# A minibinder on an ankyrin repeat surface

The binder covers a stretch of helices and loops on an ankyrin repeat protein from Prevotellaceae, where hydrophobic side chains lie among polar and charged ones. It is a 76-residue minibinder with three helices.

Target sequence: MRIYKQKNILERNINYSNTYGRNLLQEAIVSCENTIAVDLVNKDIDINHQDKKEMTPLDFAKQIKDMEMINILANKNLISKYQSKKLL

Starting binder: SPLSKAERRRLVARILPELRREIKKGATLEELDKIVMKQLGLSEKEGNKAQPQIAVLIASALLEVEEEEEEEEEEQ

Predicted starting complex, target first:
């Protein structure tokens, strides 16, 4: 039996979205709260969640021209892709 | 009528500890959203417009609890 971290609240609520279809990361980006947004990314929130208009966190970062968040989200996706390939 | 800036800060300071307690008890994000709306006295329509502010409060409380739990797990 492997030792697993107990699921955090974000993992238990992977499908959570508000009336706009947005998760906490998307709302933090829209509010320009980059510190909170980065912390959420580091806690493994769904960075690919789509709102009711099919916009992702990256799409919102691009819309408001937040280059810091664009780079962070792009790098997080790249790192995850490499980690998945190494498990083969 | 809308709350003053100072009154909002006092409500936020009261709301965050409650959110942290409920997170530790296993509350869902949906339940936390309802708690914030109730504590702010928001109607459903007002709550919909305040979603960015509500989400920031919830995220702040969540990140504090997660940080505390990580520190406890690092002890020998």
């Amino acid at each position: 039996m492997r030792i697993y971290k107990q699921k955090n609240i974000l993992e238990r609520n992977i499908n959570y979205s508000n009336t706009y279809g947005r998760n906490l990361l998307q709302e933090a980006i829209v509010s320009c709260e980059n510190t909170i947004a980065v912390d959420l990314v580091n806690k493994d929130i769904d960075i690919n969640h789509q709102d009711k208009k099919e916009m992702t966190p990256l799409d919102f970062a691009k819309q408001i021209k937040d280059m810091e968040m664009i780079n962070i989200l792009a790098n997080k996706n790249l790192i995850s892709k490499y980690q998945s390939k190494k498990l083969l | 009528s809308p709350l003053s800036k100072a009154e909002r800060r006092r409500l936020v300071a009261r709301i965050l500890p409650e959110l942290r307690r409920e997170i530790k008890k296993g509350a869902t994000l949906e339940e936390l959203d309802k708690i914030v709306m109730k504590q702010l006295g928001l109607s459903e329509k007002e709550g919909n417009k305040a979603q960015p502010q509500i989400a920031v409060l919830i995220a702040s409380a969540l990140l504090e609890v997660e940080e505390e739990e990580e520190e406890e797990e690092e002890e020998q």

All structures and binding effects here are computed, and none has been tested by experiment. Each step mutates the running best, initially the starting binder.

## Helix 3 and the target surface beneath it

Q: Is Q51M likely to make the binder stickier toward the target?

A: No, likely far less sticky. Q51, in helix 3, lies against the target's loop residues N18 and Y20 and hydrogen-bonds to N18. Methionine keeps the packing but cannot replace that bond. Binder N48 also loses its bonds to target T19 and Y20, and binder I58 leaves target L24, suggesting a wider loosening.

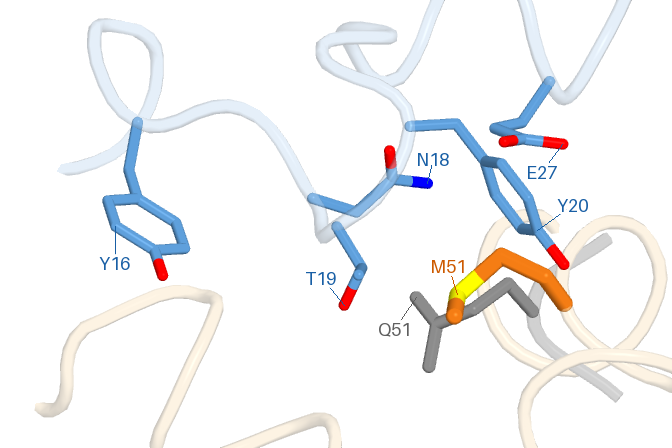
Q51M near target N18, T19 and Y20, with the old side chain gray, the new one orange and target residues blue. Dashes in these pictures mark polar contacts in a single prediction; the text goes by what most predictions agree on, which may be fewer bonds.

Q: Could D33E, A55G, I58F and L63E together give the binder a tighter hold?

A: No, a much looser hold is predicted. Binder D33, in helix 2, grazes target Y16, while A55, I58 and L63 in helix 3 meet target E27, L24 and D39. The variant has no reliable modeled placement. Glycine may weaken the helix, and glutamate may repel D39, but no single mutation can be blamed.

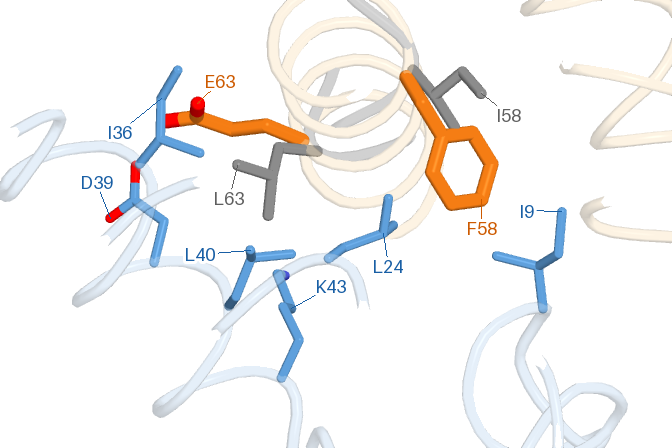
L63E and I58F, laid onto the earlier design's pose, near target L24, D39 and L40.

Q: Would you expect I23N, G26D, A59V and E66L to help this binder engage the target?

A: No, they should greatly hinder engagement. Binder I23, in helix 1, rests on target I9, and loop residue G26 brushes target R12. In helix 3, A59 and E66 meet target L40 and K43. The variant's position is too uncertain to assign new contacts. Losing a hydrophobic contact, or an acid beside a lysine, could each contribute.

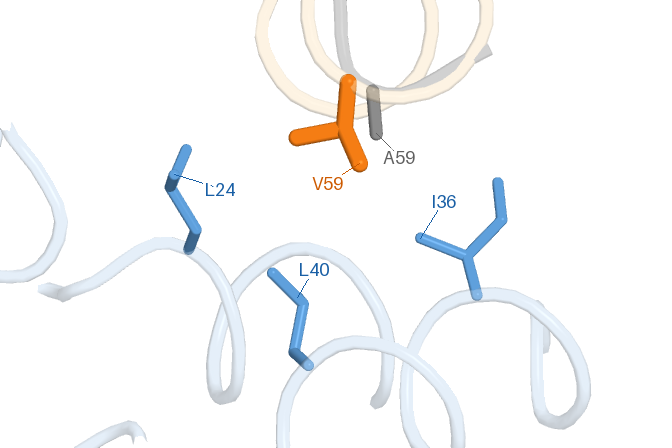
A59V near target L24, I36 and L40.

Q: Is the I58V variant predicted to be a stronger or weaker binder than the running best?

A: Weaker. Binder I58 leans on target L24, and valine, one carbon shorter, makes no lasting contact. Binder N48 also loses its bond to target T19, and binder Q51 its packing against target N18. The extra reach may help seat helix 3 in this design.

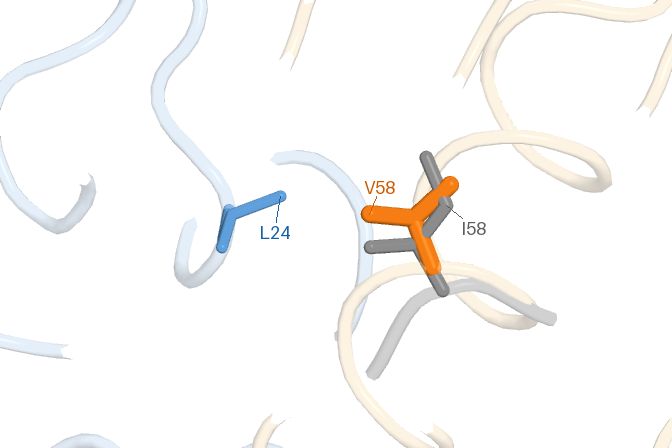
I58V beside target L24.

Q: Is N48G likely to make the binder stickier?

A: No, likely less sticky. Binder N48, in helix 3, nestles against target T19, hydrogen-bonds to it, and makes a backbone bond with target Y20. Glycine only grazes Y20. A new bond from binder E66 to target N8 apparently cannot offset the lost grip on the loop.

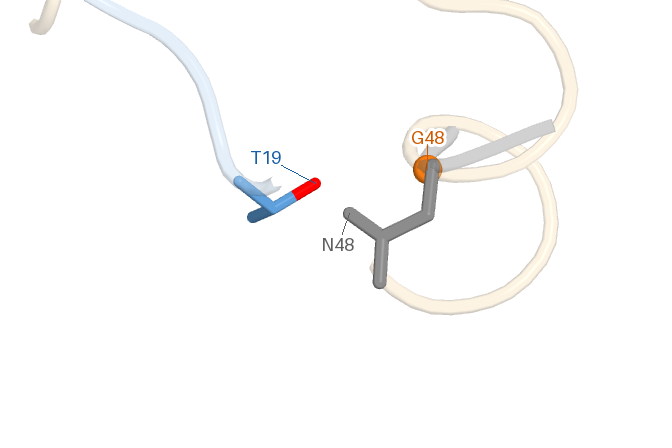
N48G beside target T19.

## Around the start of helix 2

Q: Could A27M give the binder a tighter hold?

A: No, the modeled hold is looser. A27, in the binder loop before helix 2, skims target I9 and R12, and methionine merely skims target N13 instead. Binder L29 and N48 lose bonds to target N13 and T19, and binder I58 leaves target L24. The larger side chain may shift the binder without finding a pocket.

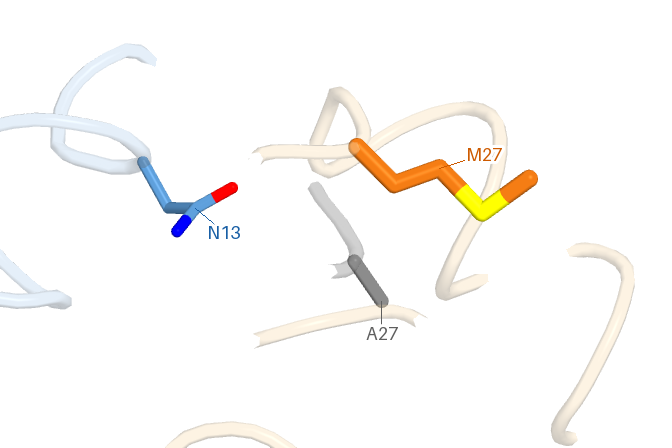
A27M beside target N13.

Q: Would you expect L29Y to help engagement?

A: No, it should hinder it. Binder L29, in helix 2, fits among target I9, N13, Y16 and L24. Tyrosine keeps Y16, L24 and the backbone bond to N13, but loses the packing with I9 and N13. Helix 3 also trades contacts, with binder A59 leaving target L40. A rigid ring may suit this site less than an aliphatic chain.

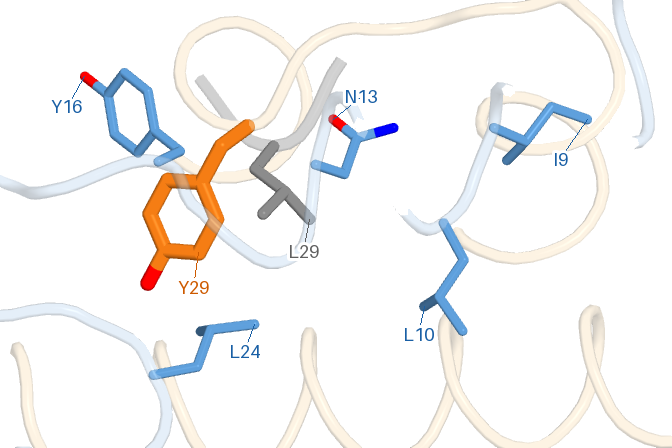
L29Y among target I9, N13, Y16 and L24.

## Along helix 3

Q: Is the P52Y variant expected to bind more strongly or more weakly than the running best?

A: Much more weakly. Binder P52 lightly touches target E27 and S31, and with tyrosine the binder finds no dependable placement. The ring may be too large here, or proline may help shape the helix.

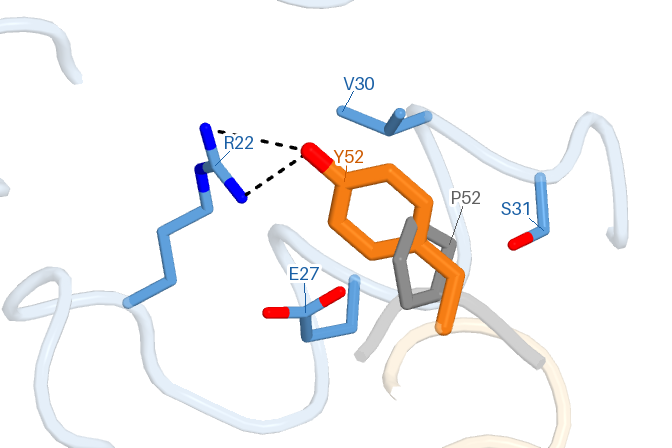
P52Y near target E27, V30 and S31.

Q: Is N48D likely to make the binder stickier?

A: No, likely unchanged. Aspartate has nearly the shape of asparagine and keeps the packing and hydrogen bond with target T19, plus the backbone bond with target Y20. Set beside the glycine result, this suggests that a short polar side chain matters more than its charge. N48 stays.

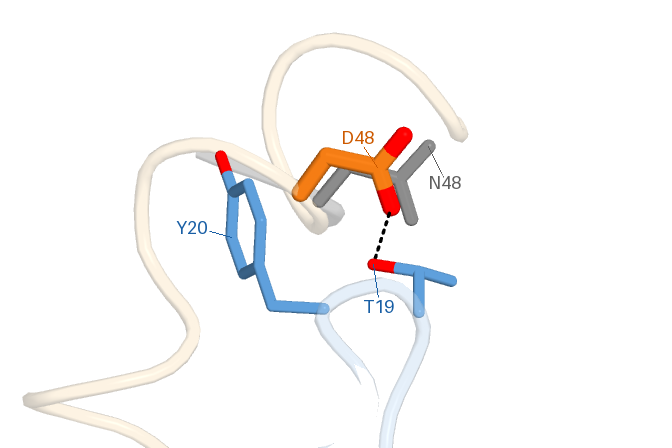
N48D beside target T19 and Y20.

Q: Could E67P give the binder a tighter hold?

A: No, a looser hold is predicted. Neither residue at binder position 67 keeps contact with the target, but proline tends to bend or break a helix. That could explain why binder E70 loses its salt bridge to target K43 and binder I58 leaves target L24, although binder L63 now meets K43.

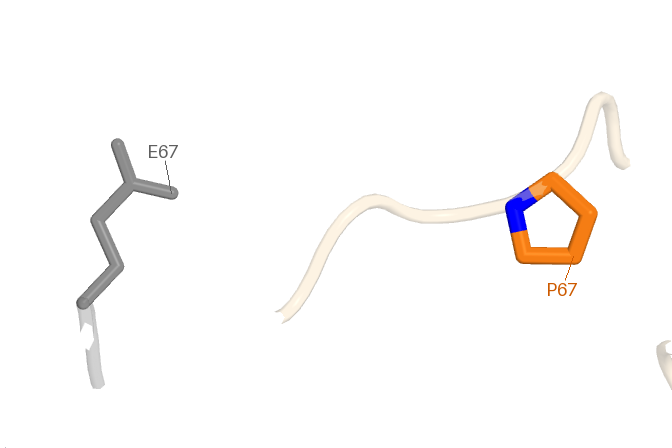
E67P, with the old binder laid onto the new pose and no target residue close enough to draw.

## Helices 2 and 3 together

Q: Would you expect L29M, D33E, A55S and E69L to help engagement?

A: Yes, they should help, and this variant becomes the running best. In helix 2, M29 stays against target N13, Y16 and L24, giving up I9 and the backbone bond to N13. Binder E33 hydrogen-bonds to target Y16, which the shorter aspartate only grazed. In helix 3, S55 keeps alanine's contact with target E27, and L69 meets target Q6, where glutamate had no steady partner.

Elsewhere, binder L62 trades target I9 for N13, and binder E66 gains target L10. The N48 bond to target T19 and the I58 contact with target L24 vanish, so neither seems indispensable. The credit belongs to the mutations as a group.

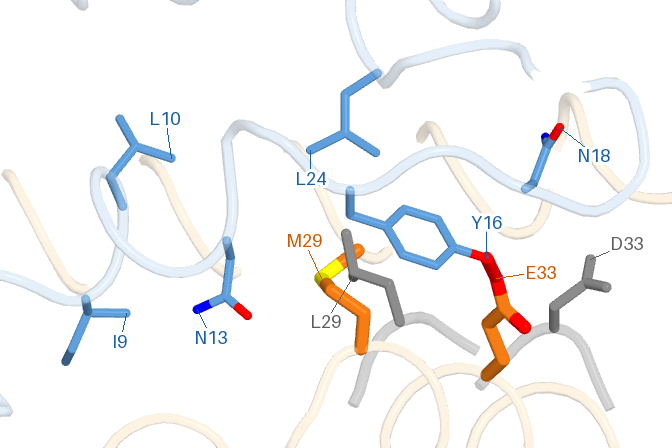
L29M and D33E near target N13, Y16 and L24.

Q: Is the A59L variant predicted to be stronger or weaker than the running best?

A: Far weaker. Binder A59 now sits against target L24, and leucine adds target I36 and L40. Binder P52 also gains a backbone bond to target S31. Yet binder M29, L62 and L63 lose their contacts with target L24, L10 and D39, respectively. Leucine plausibly acts as a wedge, pushing its neighbors off the surface.

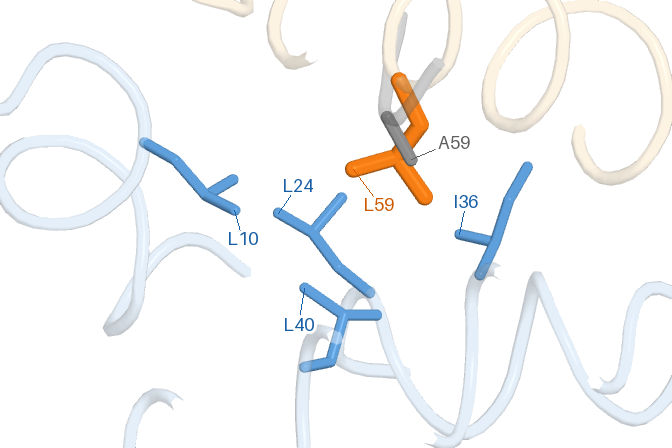
A59L among target L10, L24, I36 and L40.

## The binder's N-terminus

Q: Is P2N likely to make the binder stickier?

A: No, likely about the same. Position 2 lies in the binder's opening loop, where neither proline nor asparagine has a lasting target contact. P2 stays.

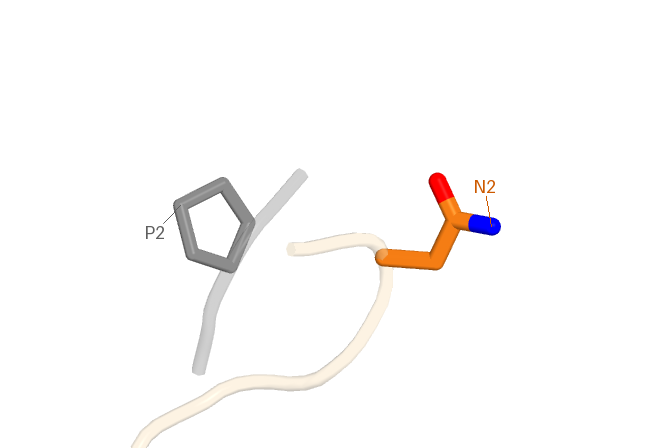
P2N, with the old binder laid onto the new pose and no target residue near enough to show.

## Early helix 3

Q: Could Q51M, made on the current running best, give a tighter hold?

A: Yes, the predicted hold is tighter, and M51 is carried forward. Methionine again gives up the hydrogen bond to target N18 while lying against N18 and Y20. This time binder N48 keeps its backbone bond to Y20, binder E30 and E33 settle against target Y16, and binder P52 gains a backbone bond to target S31. The same mutation did badly on the starting binder, so its value appears to depend on how the surrounding residues seat the helix.

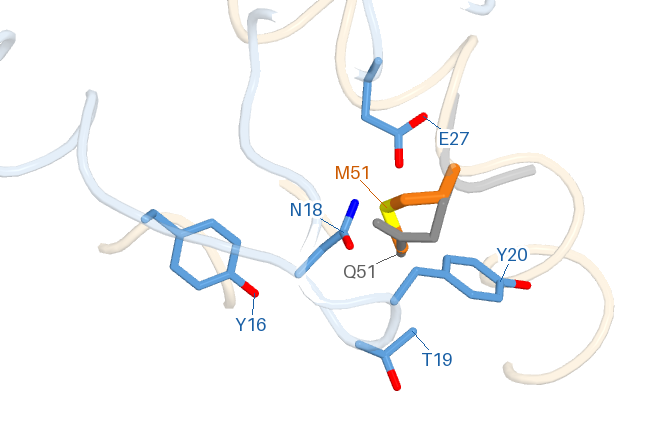
Q51M near target Y16, N18 and Y20.

Q: Would you expect Q53E to help engagement?

A: No, modeled engagement seems unaffected. Glutamine and glutamate at this binder position both just brush target S31, so the added charge probably has little to act on. Q53 stays.

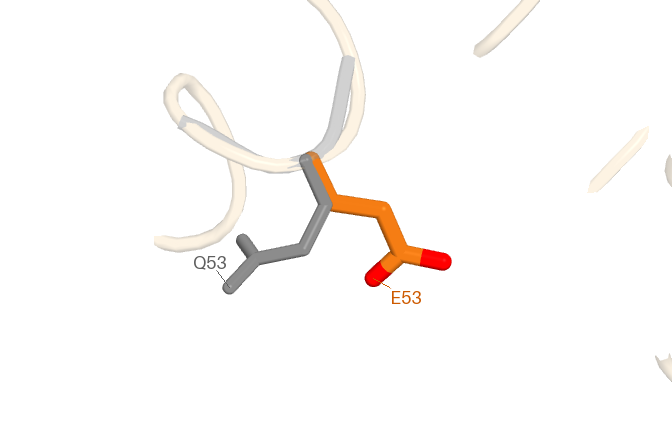
Q53E, with no target residue close enough to draw.

## Helix 1 and the middle of helix 3

Q: Is the K25I variant expected to be stronger or weaker than the running best?

A: Neither, about on par. Binder K25, in helix 1, has no stable target contact, and isoleucine only skims target R2, probably burying too little surface to matter. K25 stays.

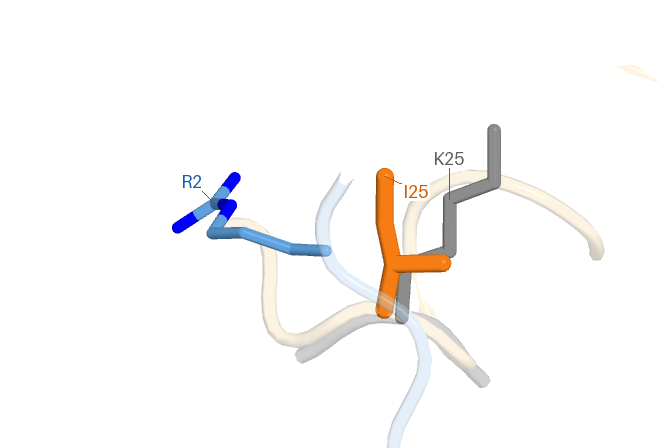
K25I near target R2.

Q: Are M51R, V56I, A59Y and L63R likely to make the binder stickier?

A: No, likely far less sticky. All lie in helix 3. R51 merely brushes target N18 and E27, losing methionine's fit against N18 and Y20. I56 keeps target E33 and adds A28 and I36. Y59 leaves target L24 for L10, I36 and L40 and hydrogen-bonds to D39. R63 trades leucine's packing with target D39 and L40 for an L10 contact and a salt bridge to D39.

Despite these and new contacts with target I9, binder M29 leaves target L24, binder N48 loses its bond to target Y20, and binder E70 loses its bridge to target K43. Bulk at position 59 is a suspect, given A59L, but it is not isolated here.

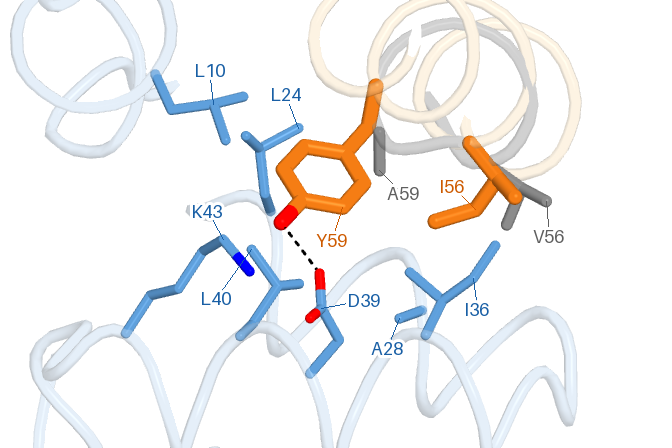
V56I and A59Y near target L24, A28, I36, D39 and L40.

Q: Could P17A give the binder a tighter hold?

A: Yes, a tighter hold is predicted, and A17 joins the running best. Neither residue maintains a target contact, so the interface does not explain the gain. Replacing proline with helix-friendly alanine may steady the binder's helix 1.

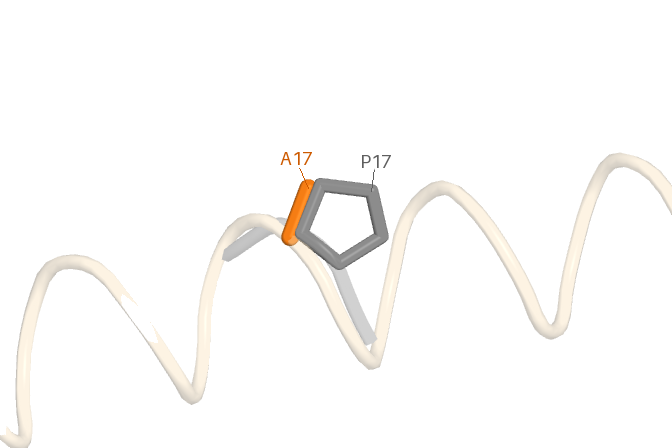
P17A, with no target residue within drawing range.

Q: Would you expect I23D to help engagement?

A: No, it should hinder it. Binder I23 by now only grazes target I9, and aspartate loses even that. So light a contact hardly explains the result, and the charge may also disturb the binder's own packing.

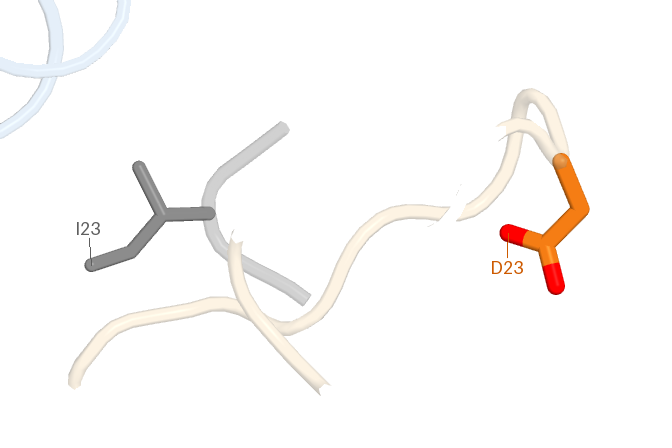
I23D, with the old binder laid onto the new pose and no target residue close enough to draw.

## What this target wants from a binder

The best design overall carries P17A, L29M, D33E, Q51M, A55S and E69L. It is predicted to bind far better than the starting binder, with a confidently modeled interface.

Final binder: SPLSKAERRRLVARILAELRREIKKGATMEELEKIVMKQLGLSEKEGNKAMPQISVLIASALLEVEEELEEEEEEQ

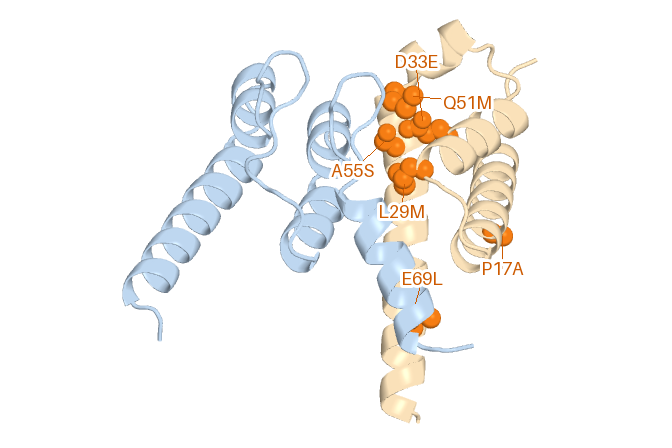
The final complex, with the target pale blue, the binder pale orange and side chains that differ from the start as orange spheres.

The predictions favor an interface carried by helices 2 and 3. Helix 2 offers an aliphatic side chain at position 29 to target N13, Y16 and L24, and glutamates at 30 and 33 to target Y16. Against the target loop spanning N18 to Y20, a short polar residue suits binder position 48. Methionine suits 51, though only with the revised neighbors.

Further along helix 3, the models favor compact residues: P52 by target V30 and S31, S55 by target E27, V56 by target E33, and especially A59 by target L24. Binder leucines 62, 63 and 69 cover target L10 and N13, D39 and L40, and Q6, respectively. Binder E66 and E70 form salt bridges with target K43.

The predictions argue against bulk at binder positions 27, 52 and 59, tyrosine at 29, glycine at 48, aspartate at 23 and proline at 17 or 67. Shortening I58 also hurts the starting design. New contacts seem to pay only when the rest of the binder stays well seated.